Student: An aspartate on a helix sits in the middle of this site on an HMA domain-containing protein. How does the starting antibody Fv meet it?

The target is: MKTTITIRGTHCKACKALIEDVCSDFKEIASCTVDFATGKTDIEHTDELNWDELKREIESAGDYKVELAHNI

The starting Fv is: VH: QVQLQQSGPRLVRPSQTLSLTCAISGDSISSSSYAWSWIRQSPSRGLEWLGRTYYKDRWHNEYAVSVKSRITVNPDTSRNQFTLQLNSVTPEDTALYYCARSDFKTSGHYFIYWGQGTLVTVSS VL: QSALTQPASVSGSPGQSITISCTGTSSDIEKRKSVTWYQQHPDKAPKVLLYYIDFRASGVSSRFSGSKSGNTASLTISGLQAEDQADYHCSSRAGRYTLVFGGGTKLTVL

Computed backbone of the complex, before any changes:
């Protein structure tokens, strides 16, 4: 499945690299692509991805705020 | 400019608790922009990250698996410092101990600012 | 044992290029972007050279460059100078909350 989220606080290639590195800790995530200029983040994942856990891990790794749409 | 100044005893007996302090000037330990770590260095193990503390809505701690059962890292906001406690030490804990700051805005996981280092010997 | 493998020592002459390797696993090198290189002179704390594999830290000479292929990250120092004689350490994430380091490489400039 593919889901697009917004991450606030991204501003450079280092932010992109860090967030994509955090995503690689999740076996449920096949790919994660961050546009650091807009915060748009495209995630290819399985149904078993725990979004609250992913949000917590990204926000703990840097000064970021993960915006989950509805019902994720 | 931020500076990290370490203090604590240089000799600890086996089975006792190793305690070190890192005083911070130029920044607040409560800043949500930073994390505060302990790292040690020995000839046999090289550099080892031990754990960190940081404030994001509340205080958080994370510890290396190798020491998780024995380690505590505590902030002290009134003195603007943080401490390392490592329980039940053995000679394998003999090392040069550093405190260090990481910046969540740039990385969160690499360290530009380091304390001066404290060589701690664990010996009878 | 260090989680990441570096050669114990490397040597080179002034003006030459040398490469220091840092080898791990798929989970701590191949899939990671959080590879960092540190330089450490005697009696000093480590200094960041590169982060995220190949981004140079502020004030670091362009003579220092980084790369990664498979399970191996590499630091290359071109135009070797006497002041480059130091210990070099790599690090990476080995999990959500775990940082690991290489065993370090002593660079001797002859």
């Amino acid at each position: 499945m593919k889901t697009t989220i917004t991450i606030r606080g991204t501003h450079c290639k280092a932010c992109k690299a860090l967030i994509e590195d955090v995503c690689s800790d999740f076996k449920e995530i096949a790919s994660c692509t961050v546009d650091f200029a807009t915060g748009k983040t495209d995630i290819e994942h399985t149904d078993e991805l725990n979004w609250d856990e992913l949000k917590r891990e990204i926000e703990s790794a840097g000064d970021y705020k993960v915006e989950l749409a509805h019902n994720i | 400019q931020v500076q990290l100044q370490q203090s604590g005893p240089r000799l600890v007996r086996p089975s006792q608790t190793l305690s070190l302090t890192c005083a911070i000037s130029g920044d607040s330990i409560s800043s949500s922009s930073y994390a505060w770590s302990w790292i040690r260095q020995s000839p046999s193990r090289g550099l080892e990250w031990l754990g960190r503390t940081y404030y994001k809505d509340r205080w958080h701690n994370e510890y290396a698996v190798s020491v998780k059962s024995r380690i505590t890292v505590n902030p002290d906001t009134s003195r603007n410092q943080f401490t390392l406690q490592l329980n039940s030490v053995t000679p394998e804990d003999t090392a040069l101990y550093y405190c260090a700051r990481s910046d969540f805005k740039t990385s969160g996981h690499y360290f530009i600012y380091w304390g001066q280092g404290t060589l701690v010997t664990v010996s009878s | 044992q260090s989680a990441l493998t570096q050669p114990a020592s490397v040597s080179g002459s002034p003006g030459q290029s040398i490469t220091i390797s840092c080898t791990g696993t798929s989970s701590d090198i191949e899939k990671r972007k959080s590879v960092t290189w540190y330089q450490q002179h005697p009696d000093k704390a480590p200094k960041v050279l590169l982060y995220y594999i190949d981004f140079r830290a502020s004030g670091v000479s362009s003579r220092f460059s980084g790369s990664k292929s498979g399970n191996t990250a590499s630091l290359t120092i071109s135009g070797l100078q006497a002041e480059d004689q130091a210990d070099y350490h790599c690090s990476s994430r080995a999990g959500r909350y775990t940082l690991v380091f290489g065993g370090g490489t002593k660079l001797t400039v002859l």

Tutor: Every structure and binding outcome here is computed, not measured. With each chain numbered sequentially, that aspartate is target Asp21. VL Arg32 and Arg93 form salt bridges with it and with target Asp25, while VL Lys33 pairs with target Glu20 and VL Arg96 with target Glu53. VL Tyr52 and Phe55 cover target Lys13, Ala14, Ala17 and Leu18, and VH Phe104 lies along target Ser60 to Asp63.

Student: How would you rate VH Thr106 to Val with VH Ser107 to Thr?

Tutor: Beneficial, by prediction, so the pair becomes the running best. The old CDR-H3 residues only graze the target, and their replacements make no lasting contact. Nearby, VH Lys105 gains a salt bridge to target Asp63, and VH Lys56 shifts its hydrogen bonding from the backbone of target Glu59 and Gly62 to that of Ser60. The benefit may come indirectly, through how the loop sits.

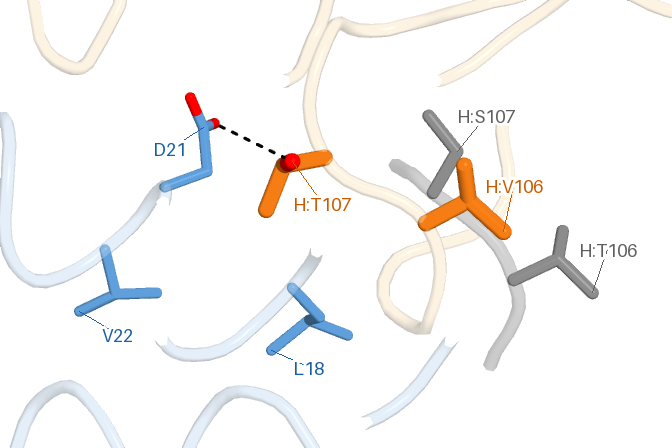
VH Thr106 to Val and Ser107 to Thr, with the old binder laid onto the new pose, old side chains gray, new ones orange, and target Leu18, Asp21 and Val22 blue. Only one of the repeated predictions is pictured each time, with dashes for its possible hydrogen bonds; the description keeps to bonds found in a majority of the models.

Student: If we changed VL Tyr52 to Trp, would binding suffer?

Tutor: Yes, predicted binding suffers, and Tyr stays. This CDR-L2 tyrosine rests on target Ala17 and Leu18. Tryptophan also reaches target Ala14 and Asp21, but touching more need not mean fitting better, and its larger ring may crowd the helix.

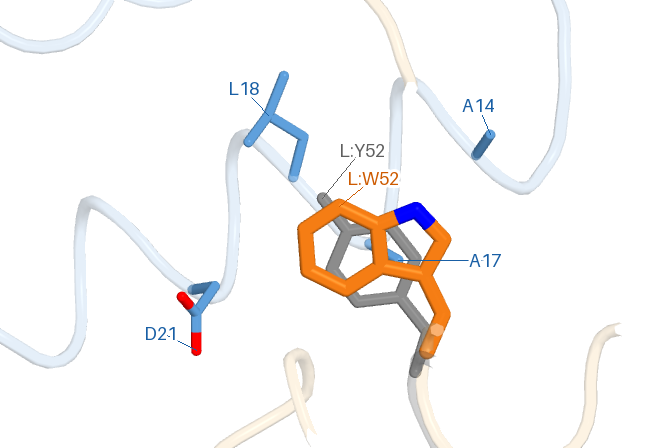
VL Tyr52 to Trp beside target Ala14, Ala17, Leu18 and Asp21.

Student: Does VL Phe55 to Leu with VL Arg96 to Ile weaken or strengthen binding?

Tutor: It weakens predicted binding, so neither is kept. Phe55 lies against target Lys13 and Ala14, while Arg96, in CDR-L3, touches target Asp25 and pairs with Glu53 and Glu57. The variant has no reliable placement. Losing the charge is a plausible cause, though this round cannot separate the mutations.

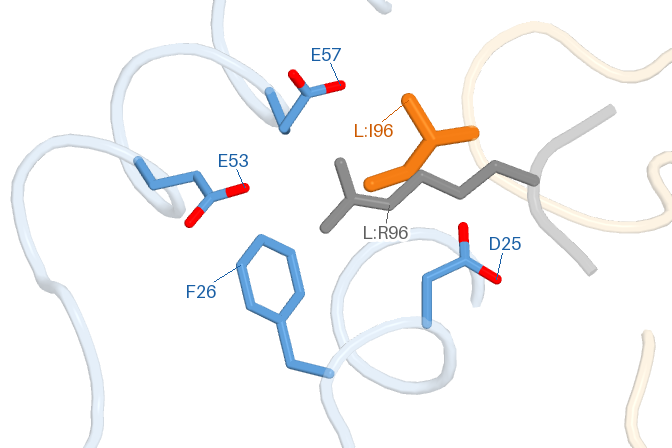
VL Arg96 to Ile beside target Asp25, Phe26, Glu53 and Glu57.

Student: How do you rate VH Phe104 to Arg with VL Phe55 to Ile?

Tutor: Most likely beneficial, the predictions say, and both join the running best. Phe104 by now only brushes target Leu18 and Ala61, whereas arginine forms a salt bridge with target Asp63. Ile55 keeps the packing against target Lys13 and Ala14 with less bulk. Either mutation could contribute.

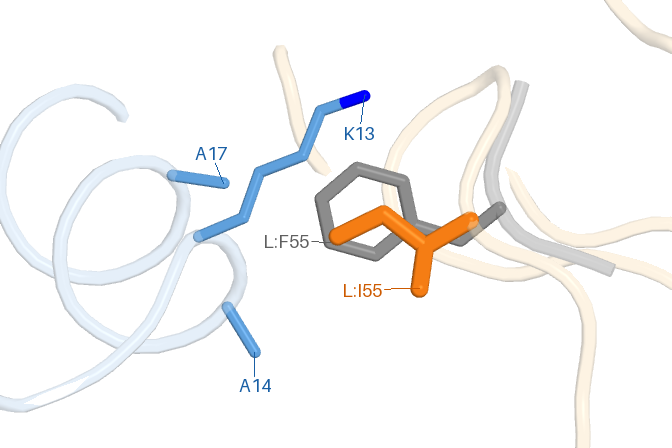
VL Phe55 to Ile beside target Lys13, Ala14 and Ala17.

Student: Would binding suffer with VL Asp28 to Tyr and VL Ile55 to Phe?

Tutor: Yes, it is predicted to suffer badly, and the running best stands. Neither residue at VL 28 holds a target contact, and Phe55 covers the same residues as Ile. However, VL Lys33 loses its packing on target Ala17, and VL Tyr52 leaves target Ala14. Replacing Asp28 might disturb CDR-L1, but the blame cannot be divided here.

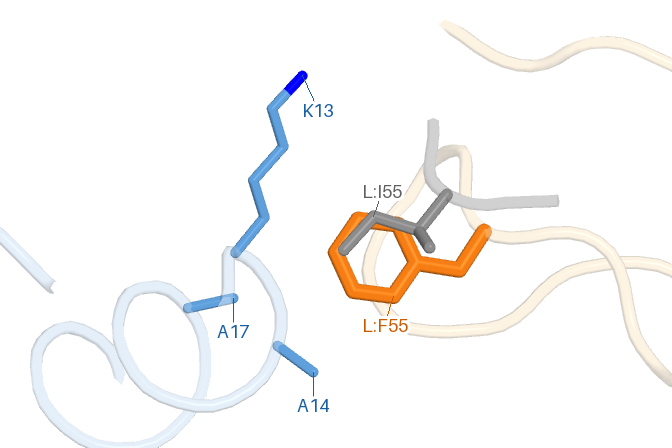
VL Ile55 to Phe beside target Lys13, Ala14 and Ala17.

Student: Does VL Lys33 to His with VL Arg96 to His weaken or strengthen binding?

Tutor: It greatly weakens modelled binding, and both are dropped. Lys33 lies along target Ala17, Glu20 and Asp21 and pairs with Glu20, while Arg96 pairs with target Glu53 and Glu57. The variant cannot be placed with confidence. Histidine is shorter and mostly uncharged, so it probably cannot sustain those salt bridges.

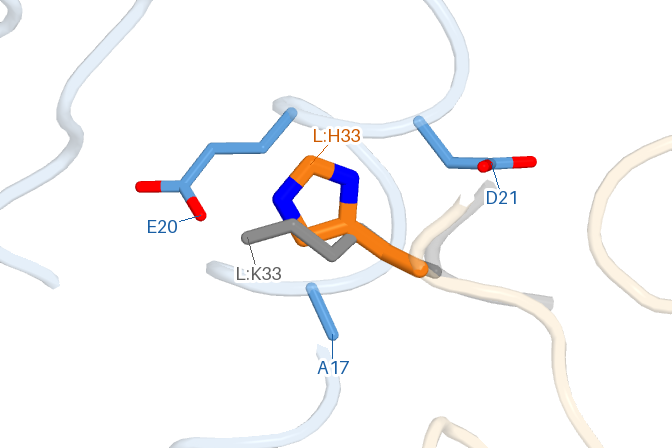
VL Lys33 to His beside target Ala17, Glu20 and Asp21.

Student: What is your rating of VH Lys105 to Pro?

Tutor: Beneficial in the prediction, and it is carried forward. The lysine only skims target Ser60, and proline has no steady contact. VH Thr107 now settles on target Leu18 and VL Arg32 bonds to the backbone of target Asp21, although other hydrogen bonds to Asp21 are lost, as is the VL Arg96 bridge to target Glu57. Proline restricts the backbone and may hold CDR-H3 in a useful shape.

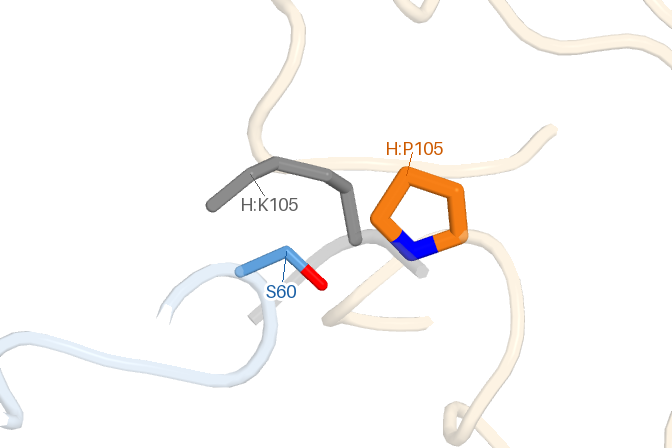
VH Lys105 to Pro beside target Ser60.

Student: If we made VH Lys56 to Arg and VH Gly108 to Ser, would binding suffer?

Tutor: Yes, computed binding suffers, so the pair is discarded. Lys56, in CDR-H2, hydrogen bonds to target Ser60, while arginine merely grazes Ser60 and Glu57. VH 108 makes no stable contact either way, yet VH Thr107 moves from target Leu18 to Val22, and VL Arg32 loses its bonds to target Asp21. Perhaps the loop needs glycine's flexibility.

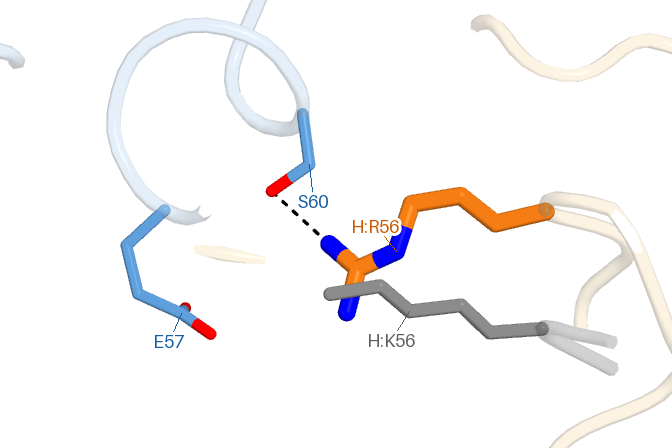
VH Lys56 to Arg beside target Glu57 and Ser60.

Student: Does VL Arg96 to Ile alone weaken or strengthen binding?

Tutor: It weakens predicted binding sharply, and Arg stays. Arginine leans on target Asp25 and forms a salt bridge with Glu53, and with isoleucine no dependable complex emerges. This isolates the position, suggesting that a short hydrocarbon is a poor partner for this acidic patch.

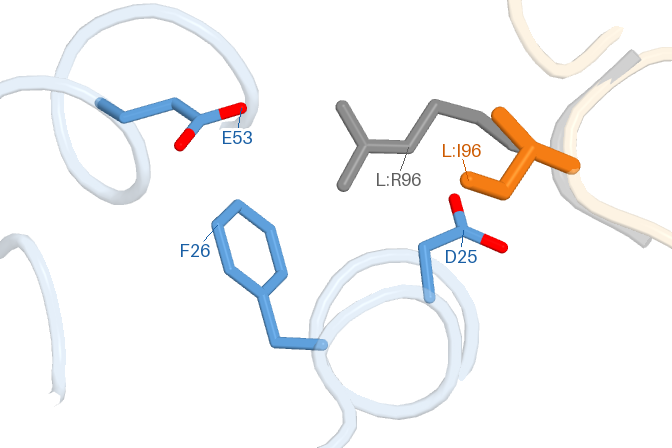
VL Arg96 to Ile, with the variant laid onto the earlier design's pose, beside target Asp25, Phe26 and Glu53.

Student: How would you rate VH Lys56 to Arg with VL Ala57 to Pro?

Tutor: Most likely neutral, by prediction, so the running best is unchanged. Arginine keeps the hydrogen bond to target Ser60 and adds a salt bridge to target Glu57, while VL 57 has no settled contact before or after. An exposed salt bridge may barely repay the cost of shedding water.

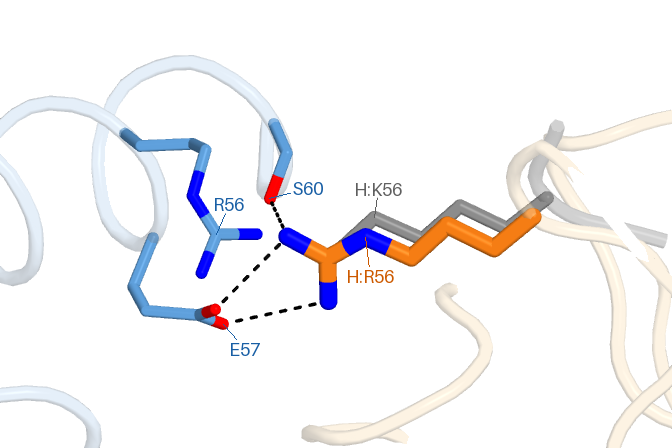
VH Lys56 to Arg beside the target's own Arg56, Glu57 and Ser60.

Student: Would VL Tyr51 to Trp with VL Arg96 to His make binding suffer?

Tutor: Yes, a large loss is predicted, and neither is adopted. Tyr51 is a framework residue just within reach of target Ala14, whereas Arg96 pairs with target Glu53. The variant's position is too uncertain to read contacts from. Losing that charge again looks suspect, though the bulkier tryptophan may also matter.

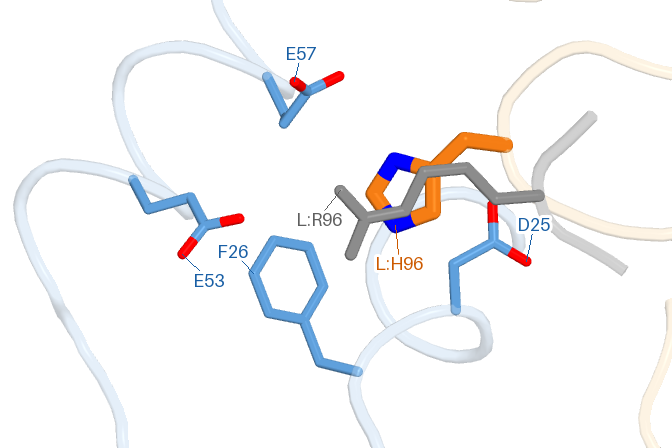
VL Arg96 to His beside target Asp25, Phe26, Glu53 and Glu57.

Student: Is binding weaker or stronger with VL Ser34 to Arg and VL Tyr52 to Leu?

Tutor: Far weaker, as modelled, so we keep the running best. Ser34 sits at the edge of target Asp21, and Tyr52 covers target Ala17 and Leu18. No convincing arrangement appears for the variant. Arginine may not fit in serine's space despite its suitable charge, or leucine may fail to replace the flat ring.

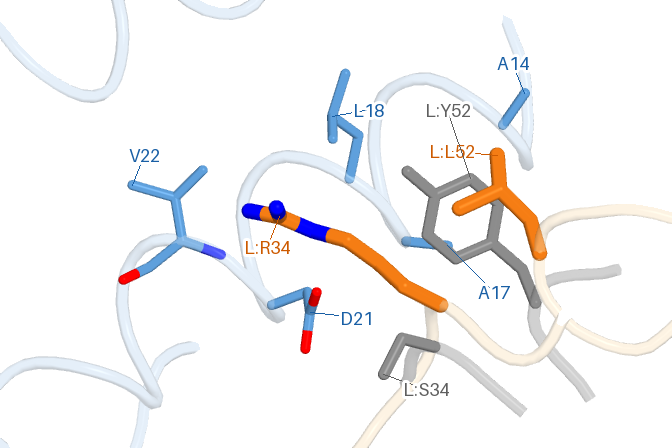
VL Ser34 to Arg and Tyr52 to Leu beside target Ala14, Ala17, Leu18, Asp21 and Val22.

Student: How does VH Lys56 to Arg with VL Ile29 to Phe rate?

Tutor: It is expected to be beneficial, and both enter the running best. Arg56 gives up lysine's hydrogen bond to target Ser60, and VL 29 has no persistent contact in either form. Elsewhere, VL Lys31 gains contacts with target Ser24 and the backbone of target Ile29, and VH Arg104 bonds to the backbone of target Ser60, while VL Arg32 releases target Asp21. Since Arg56 brings no gain in its earlier pairings, Phe29 may be reshaping CDR-L1, but no round tests it alone.

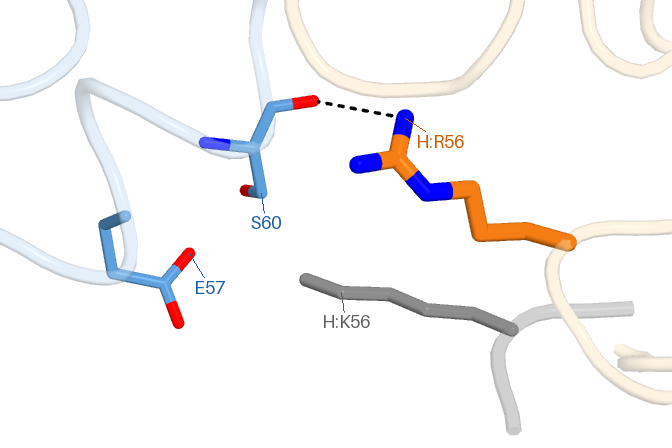
VH Lys56 to Arg beside target Glu57 and Ser60.

Student: If we changed VL Arg96 to Lys, would binding suffer?

Tutor: No, predicted binding holds steady, and Arg is retained. Lysine keeps the packing on target Asp25 and the salt bridge to Glu57, though not the one to Glu53. Set against isoleucine, this suggests that a long, positive side chain is what counts.

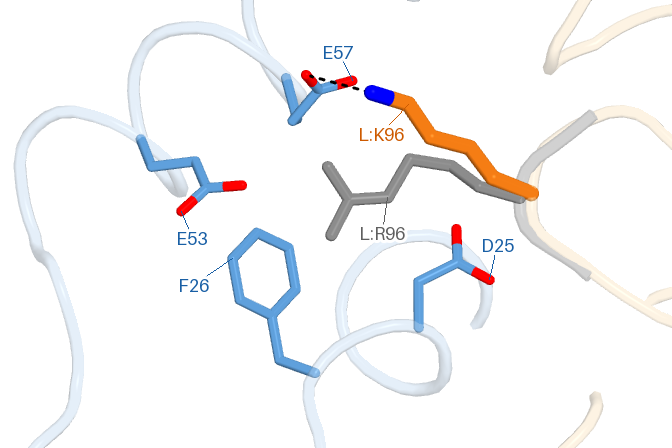
VL Arg96 to Lys beside target Asp25, Phe26, Glu53 and Glu57.

Student: Does VH Asp57 to Ser weaken or strengthen binding?

Tutor: Neither; computed binding is about the same, so Asp stays. This CDR-H2 position has no regular contact with either side chain, which may be why removing its negative charge matters so little.

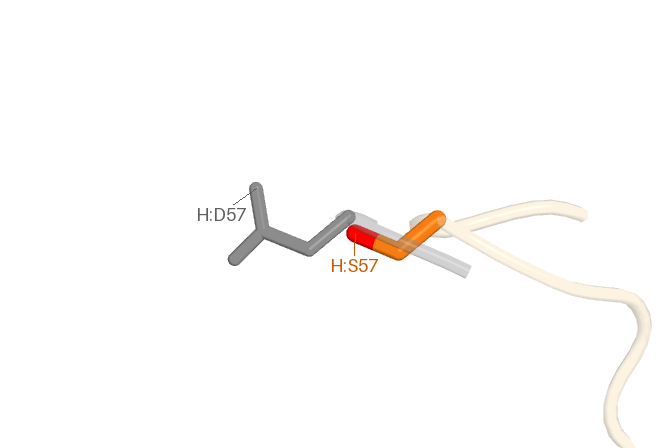
VH Asp57 to Ser, with no target residue close enough to be drawn.

Student: How would you rate VL Lys33 to Trp with VL Arg93 to Asn?

Tutor: Very harmful, by prediction, and both are rejected. Lys33 pairs with target Glu20, and Arg93 pairs with target Asp21 and Asp25 while bonding to the Asp21 backbone. The variant finds no trustworthy placement. Stripping positive charge from beside this acidic helix is the likely cause, though each mutation's share is unknown.

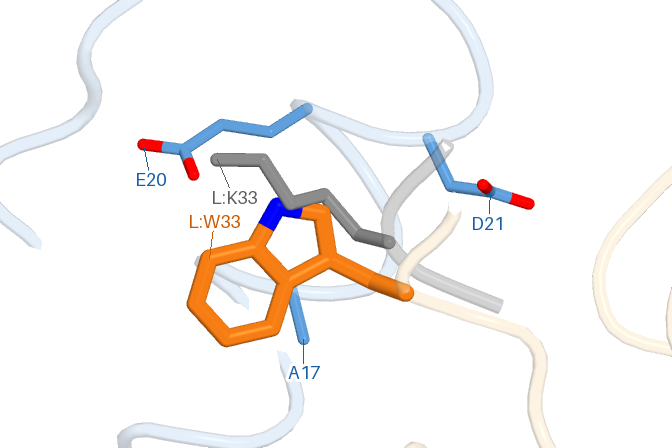
VL Lys33 to Trp beside target Ala17, Glu20 and Asp21.

Student: Would binding suffer with VL Ile55 to Phe alone?

Tutor: Yes, modelled binding suffers, and Ile stays. Both cover target Lys13 and Ala14, and phenylalanine adds Ala17. VL Arg32 regains its bridge to target Asp21, but VH Arg104 loses its bond to the target Ser60 backbone. The ring may nudge the Fv into a poorer fit.

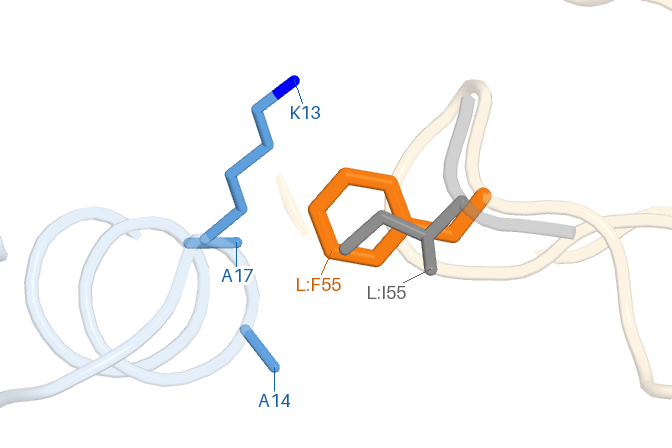
VL Ile55 to Phe beside target Lys13, Ala14 and Ala17.

Student: Which design is best overall?

Tutor: The one combining VH Lys56 to Arg, Phe104 to Arg, Lys105 to Pro, Thr106 to Val and Ser107 to Thr with VL Ile29 to Phe and Phe55 to Ile. It is predicted to bind far better than the start, with a confidently modelled interface.

Its sequence is: VH: QVQLQQSGPRLVRPSQTLSLTCAISGDSISSSSYAWSWIRQSPSRGLEWLGRTYYRDRWHNEYAVSVKSRITVNPDTSRNQFTLQLNSVTPEDTALYYCARSDRPVTGHYFIYWGQGTLVTVSS VL: QSALTQPASVSGSPGQSITISCTGTSSDFEKRKSVTWYQQHPDKAPKVLLYYIDIRASGVSSRFSGSKSGNTASLTISGLQAEDQADYHCSSRAGRYTLVFGGGTKLTVL

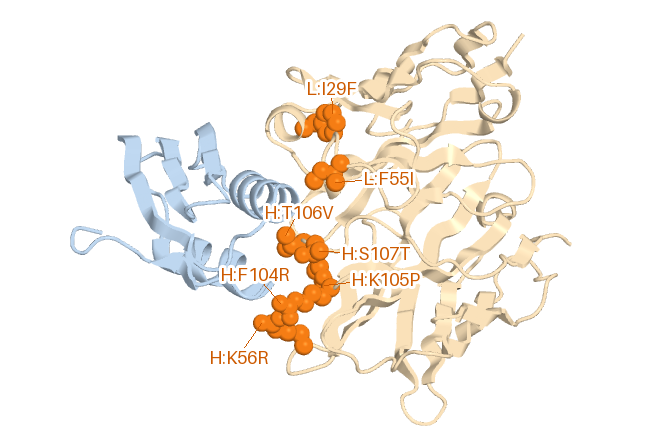
The whole final complex, with the target pale blue, the binder pale orange and side chains that differ from the start as orange spheres.

Student: So what does this target want from a binder?

Tutor: The predictions favor long, positive side chains facing its acidic helices: VL Lys33 at target Glu20, VL Arg93 at target Asp21 and Asp25, VL Arg32 at target Asp25, and Arg or Lys at VL 96 near target Glu53 and Glu57. Around these, the small VL Ser34 hydrogen bonds to target Asp21, VL Lys31 reaches the backbone of target Phe26 and Ile29, and VL Asp54 pairs with target Lys13.

Over target Lys13, Ala14, Ala17 and Leu18, they favor moderate bulk, with Tyr rather than Trp at VL 52 and Ile rather than Phe at VL 55. In CDR-H3, the favored design puts VH Arg104 on the target Ser60 backbone and VH Thr107 on target Leu18, with VH Pro105 apparently helping through loop shape.

They argue against removing the charge at VL 96 and, less certainly because those mutations come in pairs, against replacing VL Asp28, Lys33, Ser34 or Arg93, or VH Gly108. They also discourage enlarging a side chain simply to touch more of the target.